A tryptophan on one of the target's loops was the most distinctive residue of this site, which also took in a second loop tryptophan and a stretch of β-sheet. The target was a glyoxalase from Actinomycetes, possibly just one domain of it, and the binder was a 78-residue helical minibinder. All structures and binding verdicts here came from prediction, with nothing measured.

Target: MQATKVFANLRVADIEAAKGFYAGYLGLSNEEFNLGWVARCSSPDAQASVQLVTRDLTAAEDSVISVCTDDIDGAYAEARELGYEIVHPLRAEAWGLRRFFVRAPDGNVINVVSHPH

Starting binder: SNKKEKLNEMKDHISPAQGEMMMDFLKEYYGVEDLDELKDYSEEELDEIIDKFAEKYGEEGENIVQFLKYYKELYANQ

Co-folded model of the target and the binder:
Amino acid sequence: MQATKVFANLRVADIEAAKGFYAGYLGLSNEEFNLGWVARCSSPDAQASVQLVTRDLTAAEDSVISVCTDDIDGAYAEARELGYEIVHPLRAEAWGLRRFFVRAPDGNVINVVSHPH
Amino acid sequence: SNKKEKLNEMKDHISPAQGEMMMDFLKEYYGVEDLDELKDYSEEELDEIIDKFAEKYGEEGENIVQFLKYYKELYANQ
């Protein structure tokens, strides 16, 4: 597979409290979006970003990164062929993405997503 | 536009459990099986949906409430 974008998902207790370090000290001062439980902070030139995420009470496991790809069917087939653990199978979600969760051999959970153009 | 593209990226953060909660509610109370069907709803209808969802799920539904509020701003205020 080929990742086209990768976003770090950093678990924080309070997004507004965390912004002093990420948006202030690290200079990721451009808030691309904020939904209350997730905010994407990026540098002014858009070359660096993080996503600050609070605990989802309904989720069994948090993903450490989100990975975009243009060929999610190929990515899913390859993950299965290589024997990686599928935490959540590939499906088209009714809210408009196709995604699967895979566990890396190190135990980290990866959110692999595809969006319609 | 940037708003529609931004909304699509926000969907990445809806967990399977939260997405199921949202879609089960929409199907049961409004007969909606795909989120795109909400594009045809009025602001008043979307406000009613959001209020009923918040009443039913409380704190556990707050992430979906915030997502639906952004959805309303994107489509109801065109």

The binder's first helix lay across target F33, W37 and V38, while binder K11, I14, M22 and L35 gathered around that loop tryptophan, W95. Each mutant was built on the best design so far, the template, and compared with it.

With K6Y+N63R, predicted affinity rose sharply. In helix 5, N63 had only leaned against target W37. The longer arginine kept that contact, reached target D56 and hydrogen-bonded to T54 and R55. In helix 1, Y6 stayed against target E32 and F33 but gave up the lysine's backbone hydrogen bond. The new contacts pointed to R63, though neither mutation was tested alone. This mutant became the template.

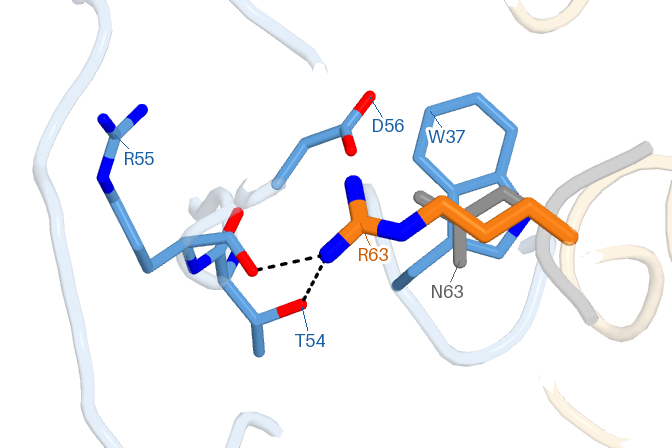
N63R beside target W37, T54, R55 and D56, with the old side chain gray, the new one orange and target residues blue. In every panel, a dashed line is a polar contact in that particular model; the text counts only contacts that most of the models share.

Scoring placed N8L+L35N far below the template. Position 8 in helix 1 only grazed target P116 either way. In helix 3, the polar N35 skimmed target A94, W95 and G96, where leucine had brushed W95. Binder K11 and S15 lost hydrogen bonds to target W95 and D56, so the fit may have loosened more widely.

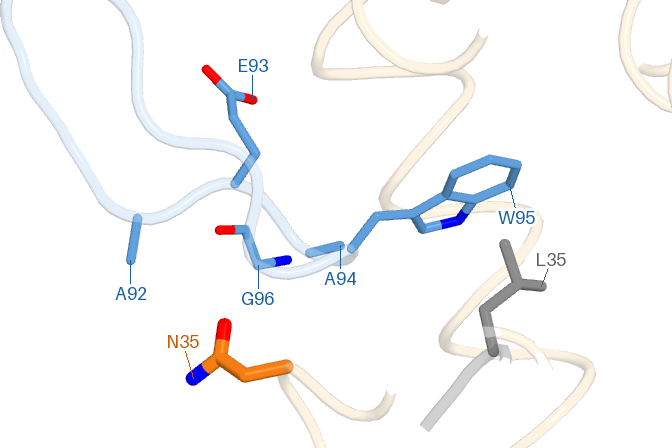
L35N near target A94, W95 and G96, with the old binder superimposed on the new pose.

Predicted binding with K11R+L35M worsened greatly. R11 in helix 1 reproduced the lysine's contacts with target W95 and G96, and M35 sat closer against W95. Binder D12 traded hydrogen bonds to target S66 and N111 for one to H115. These modest shifts did not explain so large a drop.

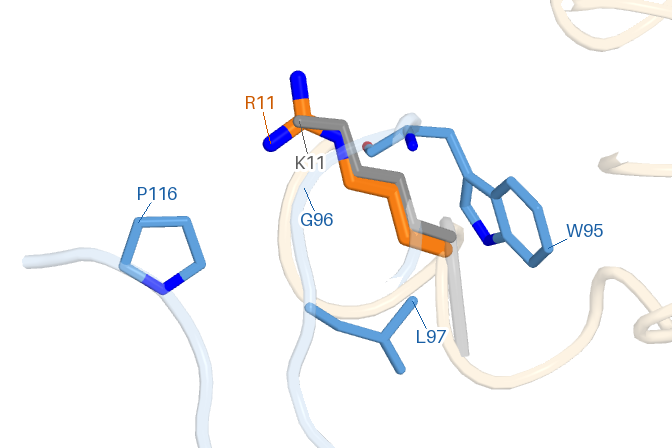
K11R next to target W95, G96, L97 and P116.

As a result of E5I+M22Y, computed affinity fell steeply, and the binder could not be placed reliably. E5 in helix 1 had formed a salt bridge with target K5, which isoleucine cannot do. M22 in helix 2 had rested on target W95, where a rigid ring may not have fitted. Either could have been responsible.

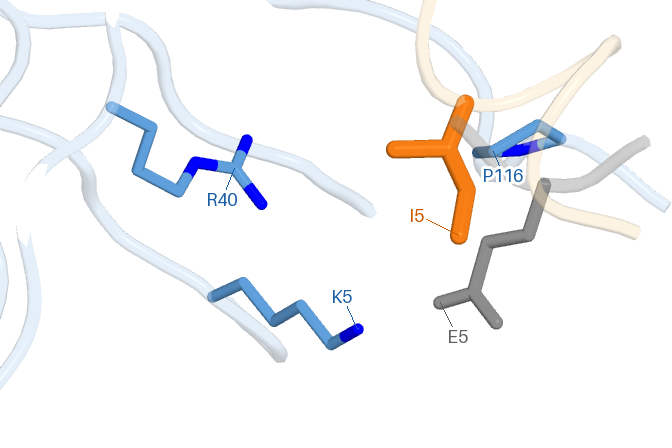
E5I with target K5, R40 and P116.

H13M scored far beneath the template, again with no trustworthy pose. At the end of helix 1, H13 had nestled against target W37 and V38 and hydrogen-bonded to Q51. Methionine offers similar bulk but little hydrogen bonding, so the lost polar contact was a plausible cause.

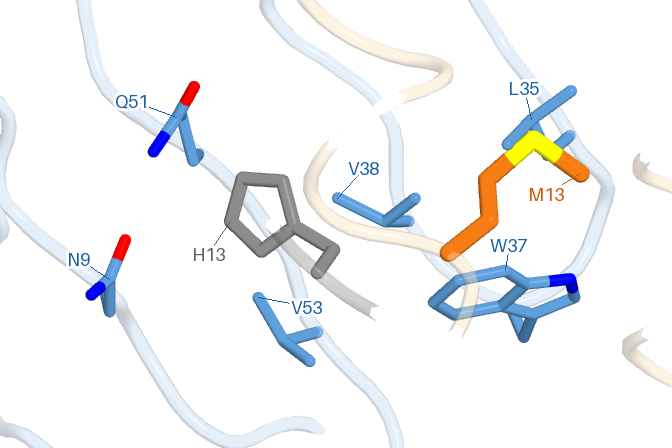
H13M overlaid on the earlier pose, among target N9, W37, V38 and Q51.

Modelled binding with M10I improved. Both side chains lay against target F33 and L35 from helix 1, so the contacts alone did not account for the gain. The stiffer, branched isoleucine may have filled this hydrophobic patch with less loss of freedom. M10I was carried into the template.

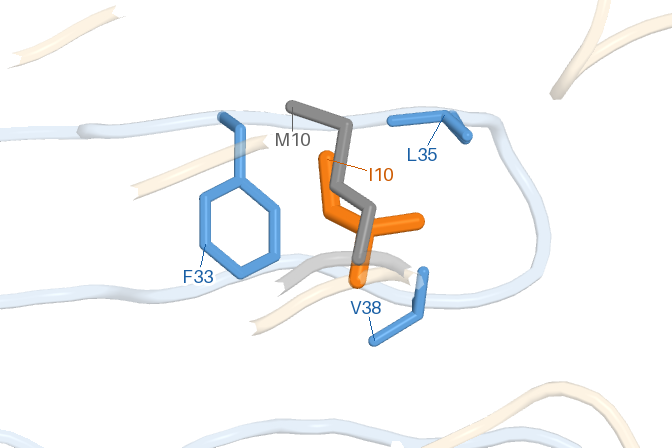
M10I against target F33, L35 and V38.

I10G+K11W caused a large drop in expected affinity and left the pose uncertain. Glycine removed the side chain covering target F33 and L35, and it also tends to destabilize helices. Tryptophan put a bulky ring where K11 had run along target W95 and G96. Their effects could not be separated.

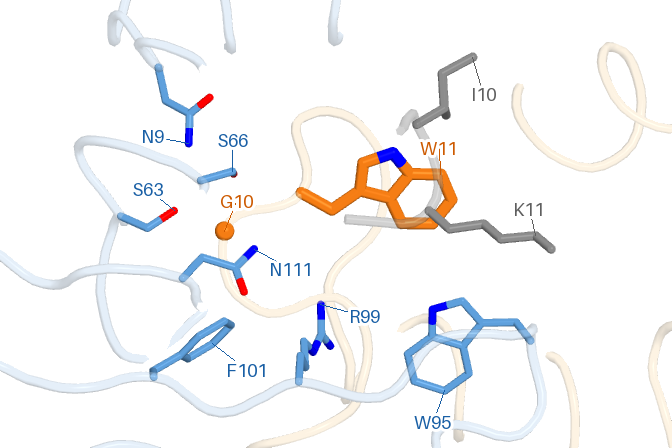
K11W and I10G overlaid on the earlier pose, with target residues including W95, R99 and N111.

The prediction put I14T+D34N well below the template. In the loop after helix 1, T14 kept isoleucine's contact with target W95 and its backbone hydrogen bond to R99, but offered less nonpolar surface. N34, in another loop, lost the aspartate's faint touch on target A94. Binder Y6 and I10 also changed partners, suggesting that helix 1 had shifted.

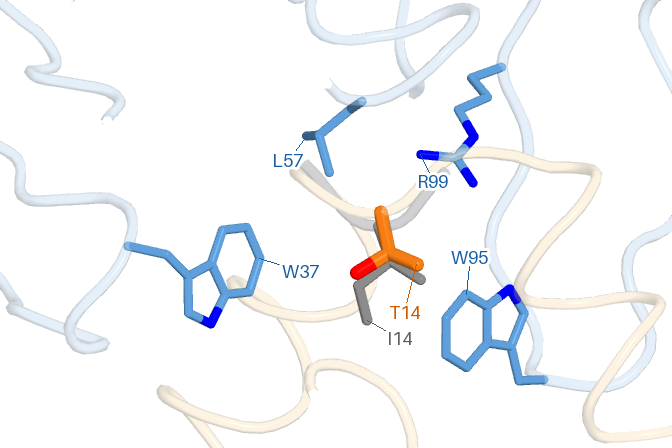
I14T with target W37, L57, W95 and R99.

Predicted binding with H13K held, and the template stayed as it was. Lysine kept the hydrogen bond to target Q51, added one to N9, and lay along W37 and V53. Set beside H13M, this suggested that position 13 needed a hydrogen-bonding group more than a ring.

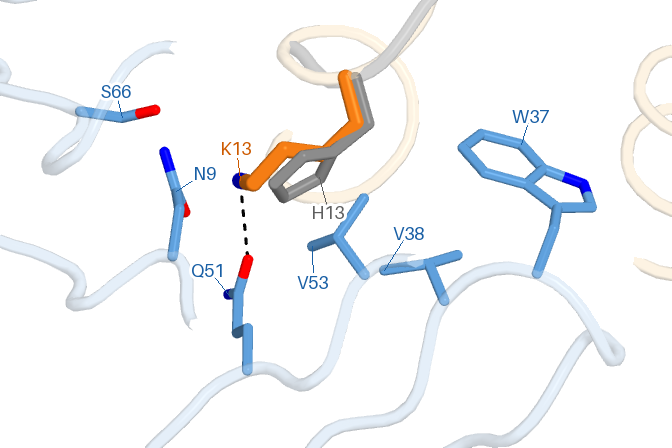
H13K among target N9, W37, Q51 and V53.

With G19Y, computed affinity decreased sharply. G19 in helix 2 had scarcely met target W95, whereas tyrosine pressed on both A94 and W95. However, binder H13 lost its hydrogen bond to target Q51, and K11 left G96. The ring probably acted as a wedge, disturbing better contacts elsewhere.

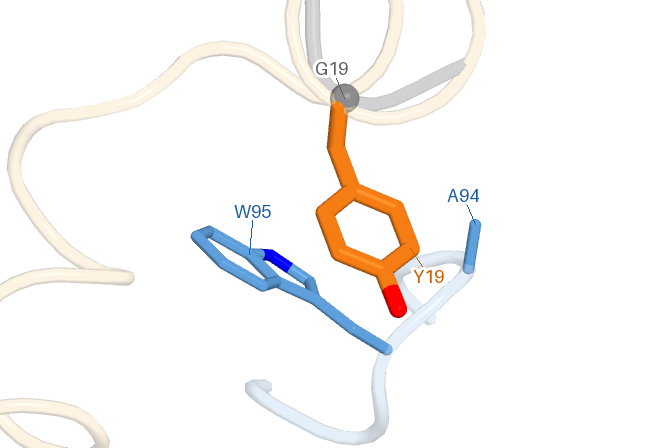
G19Y beside target A94 and W95, with the old binder superimposed on the new pose.

Scoring put Y6I level with the template, which was retained. Isoleucine still met target F33 but no longer reached E32, and binder E9 picked up a salt bridge with target K5. An aromatic ring seemed unnecessary here.

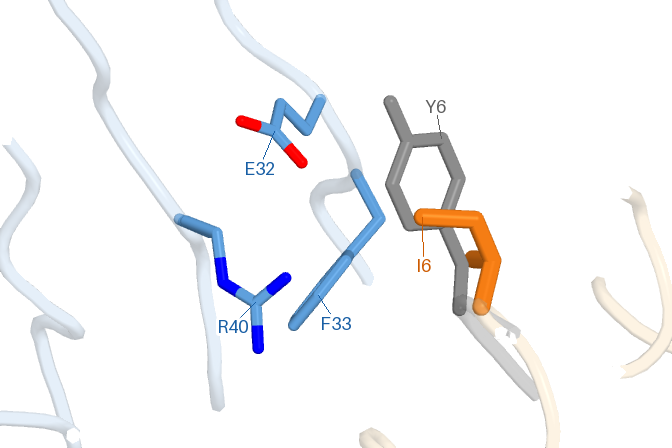
Y6I near target E32, F33 and R40.

Modelled binding with Y6N+H13M became far worse, and no dependable pose emerged. The mutations replaced the ring lying on target E32 and F33 and the histidine bonded to Q51. H13M had already done as badly alone, so this said little about N6.

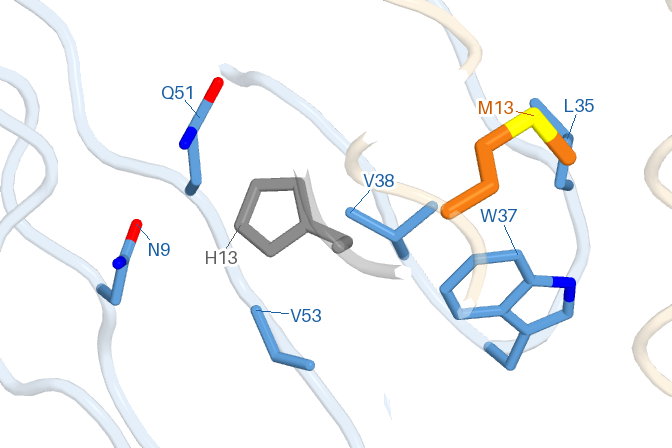
H13M overlaid on the earlier pose, with target residues including W37, V38 and Q51.

After Y6A, predicted affinity was about the same, so tyrosine stayed. Even alanine touched target F33, and binder S1 took up a hydrogen bond to target E32. With the ring apparently dispensable, R63 looked the likelier source of the first mutant's gain.

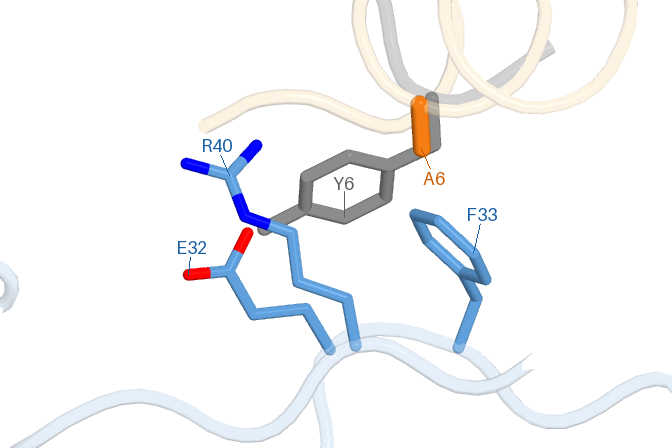
Y6A near target E32, F33 and R40.

E9D+Y70F scored above the template. In helix 1, the shorter D9 preserved the salt bridge with target R40 and the contact with F7, and now also lay against R40. In helix 5, F70 covered target L35 as tyrosine had, without the hydroxyl. Binder I10 reached target W37, and binder Q66 met target L35. A snugger fit was plausible, but neither mutation could be credited alone. Both joined the template.

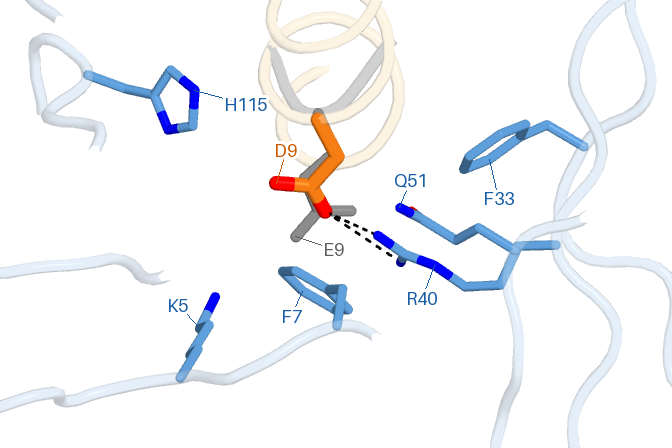
E9D with target K5, F7, R40 and Q51.

Expected binding with K11L+L35M worsened. L11 still touched target W95 but lost the lysine's hydrogen bond to its backbone and the contact with G96. M35 also stayed on W95, without the backbone hydrogen bond leucine had made to target A94. L35M had now appeared in two mutants with weaker predicted binding, but always beside a mutation at position 11, so the blame stayed unresolved.

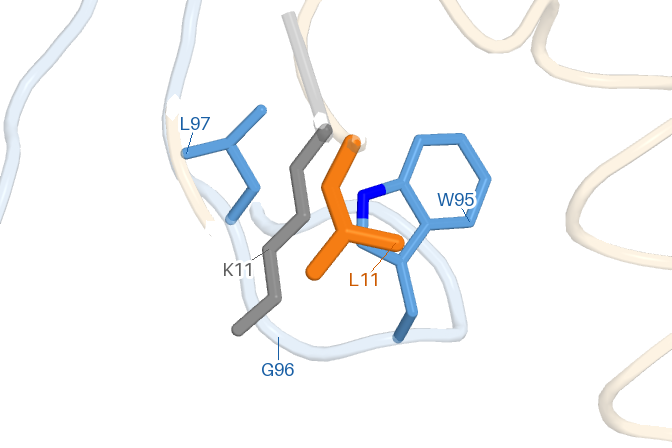
K11L next to target W95, G96 and L97.

With A17I, computed affinity held steady. In helix 2, isoleucine settled against target T58, which alanine had only brushed, while binder S15 lost its hydrogen bond to target D56. The two effects may have cancelled, and the mutation was not kept.

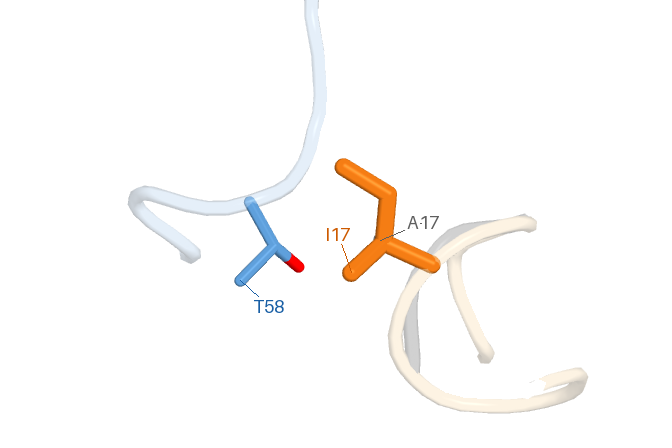
A17I beside target T58.

The best design overall carried K6Y+E9D+M10I+N63R+Y70F. It was predicted to bind far better than the starting binder, with a confidently modelled interface.

Final binder: SNKKEYLNDIKDHISPAQGEMMMDFLKEYYGVEDLDELKDYSEEELDEIIDKFAEKYGEEGERIVQFLKFYKELYANQ

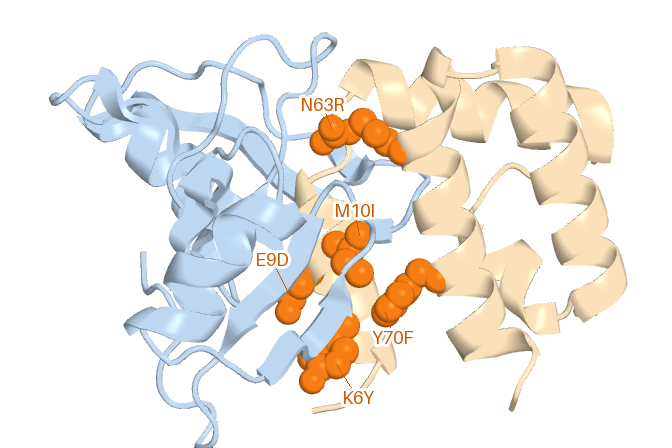
The final complex, with the target pale blue, the binder pale orange and side chains that differ from the start as orange spheres.

Taken together, the predictions favored hydrophobic cover for target F33, L35 and W37, with isoleucine at binder position 10 and phenylalanine at 70. They favored polar partners around that patch: an acid at 9 for target R40, histidine or lysine at 13 for Q51, and arginine at 63 reaching from W37 to the T54–D56 loop. Binder D12 and S15 supplied further hydrogen bonds but were never varied.

Around target W95, the predictions favored keeping binder K11, I14, G19, M22 and L35. Every mutant touching that group lost ground, although only G19Y was tested alone. Positions 6 and 17 were more forgiving. The things to avoid were bulk at 19, a side chain at 13 that could not hydrogen-bond well to target Q51 and, less certainly, stripping the side chain from 10 or the acid from 5.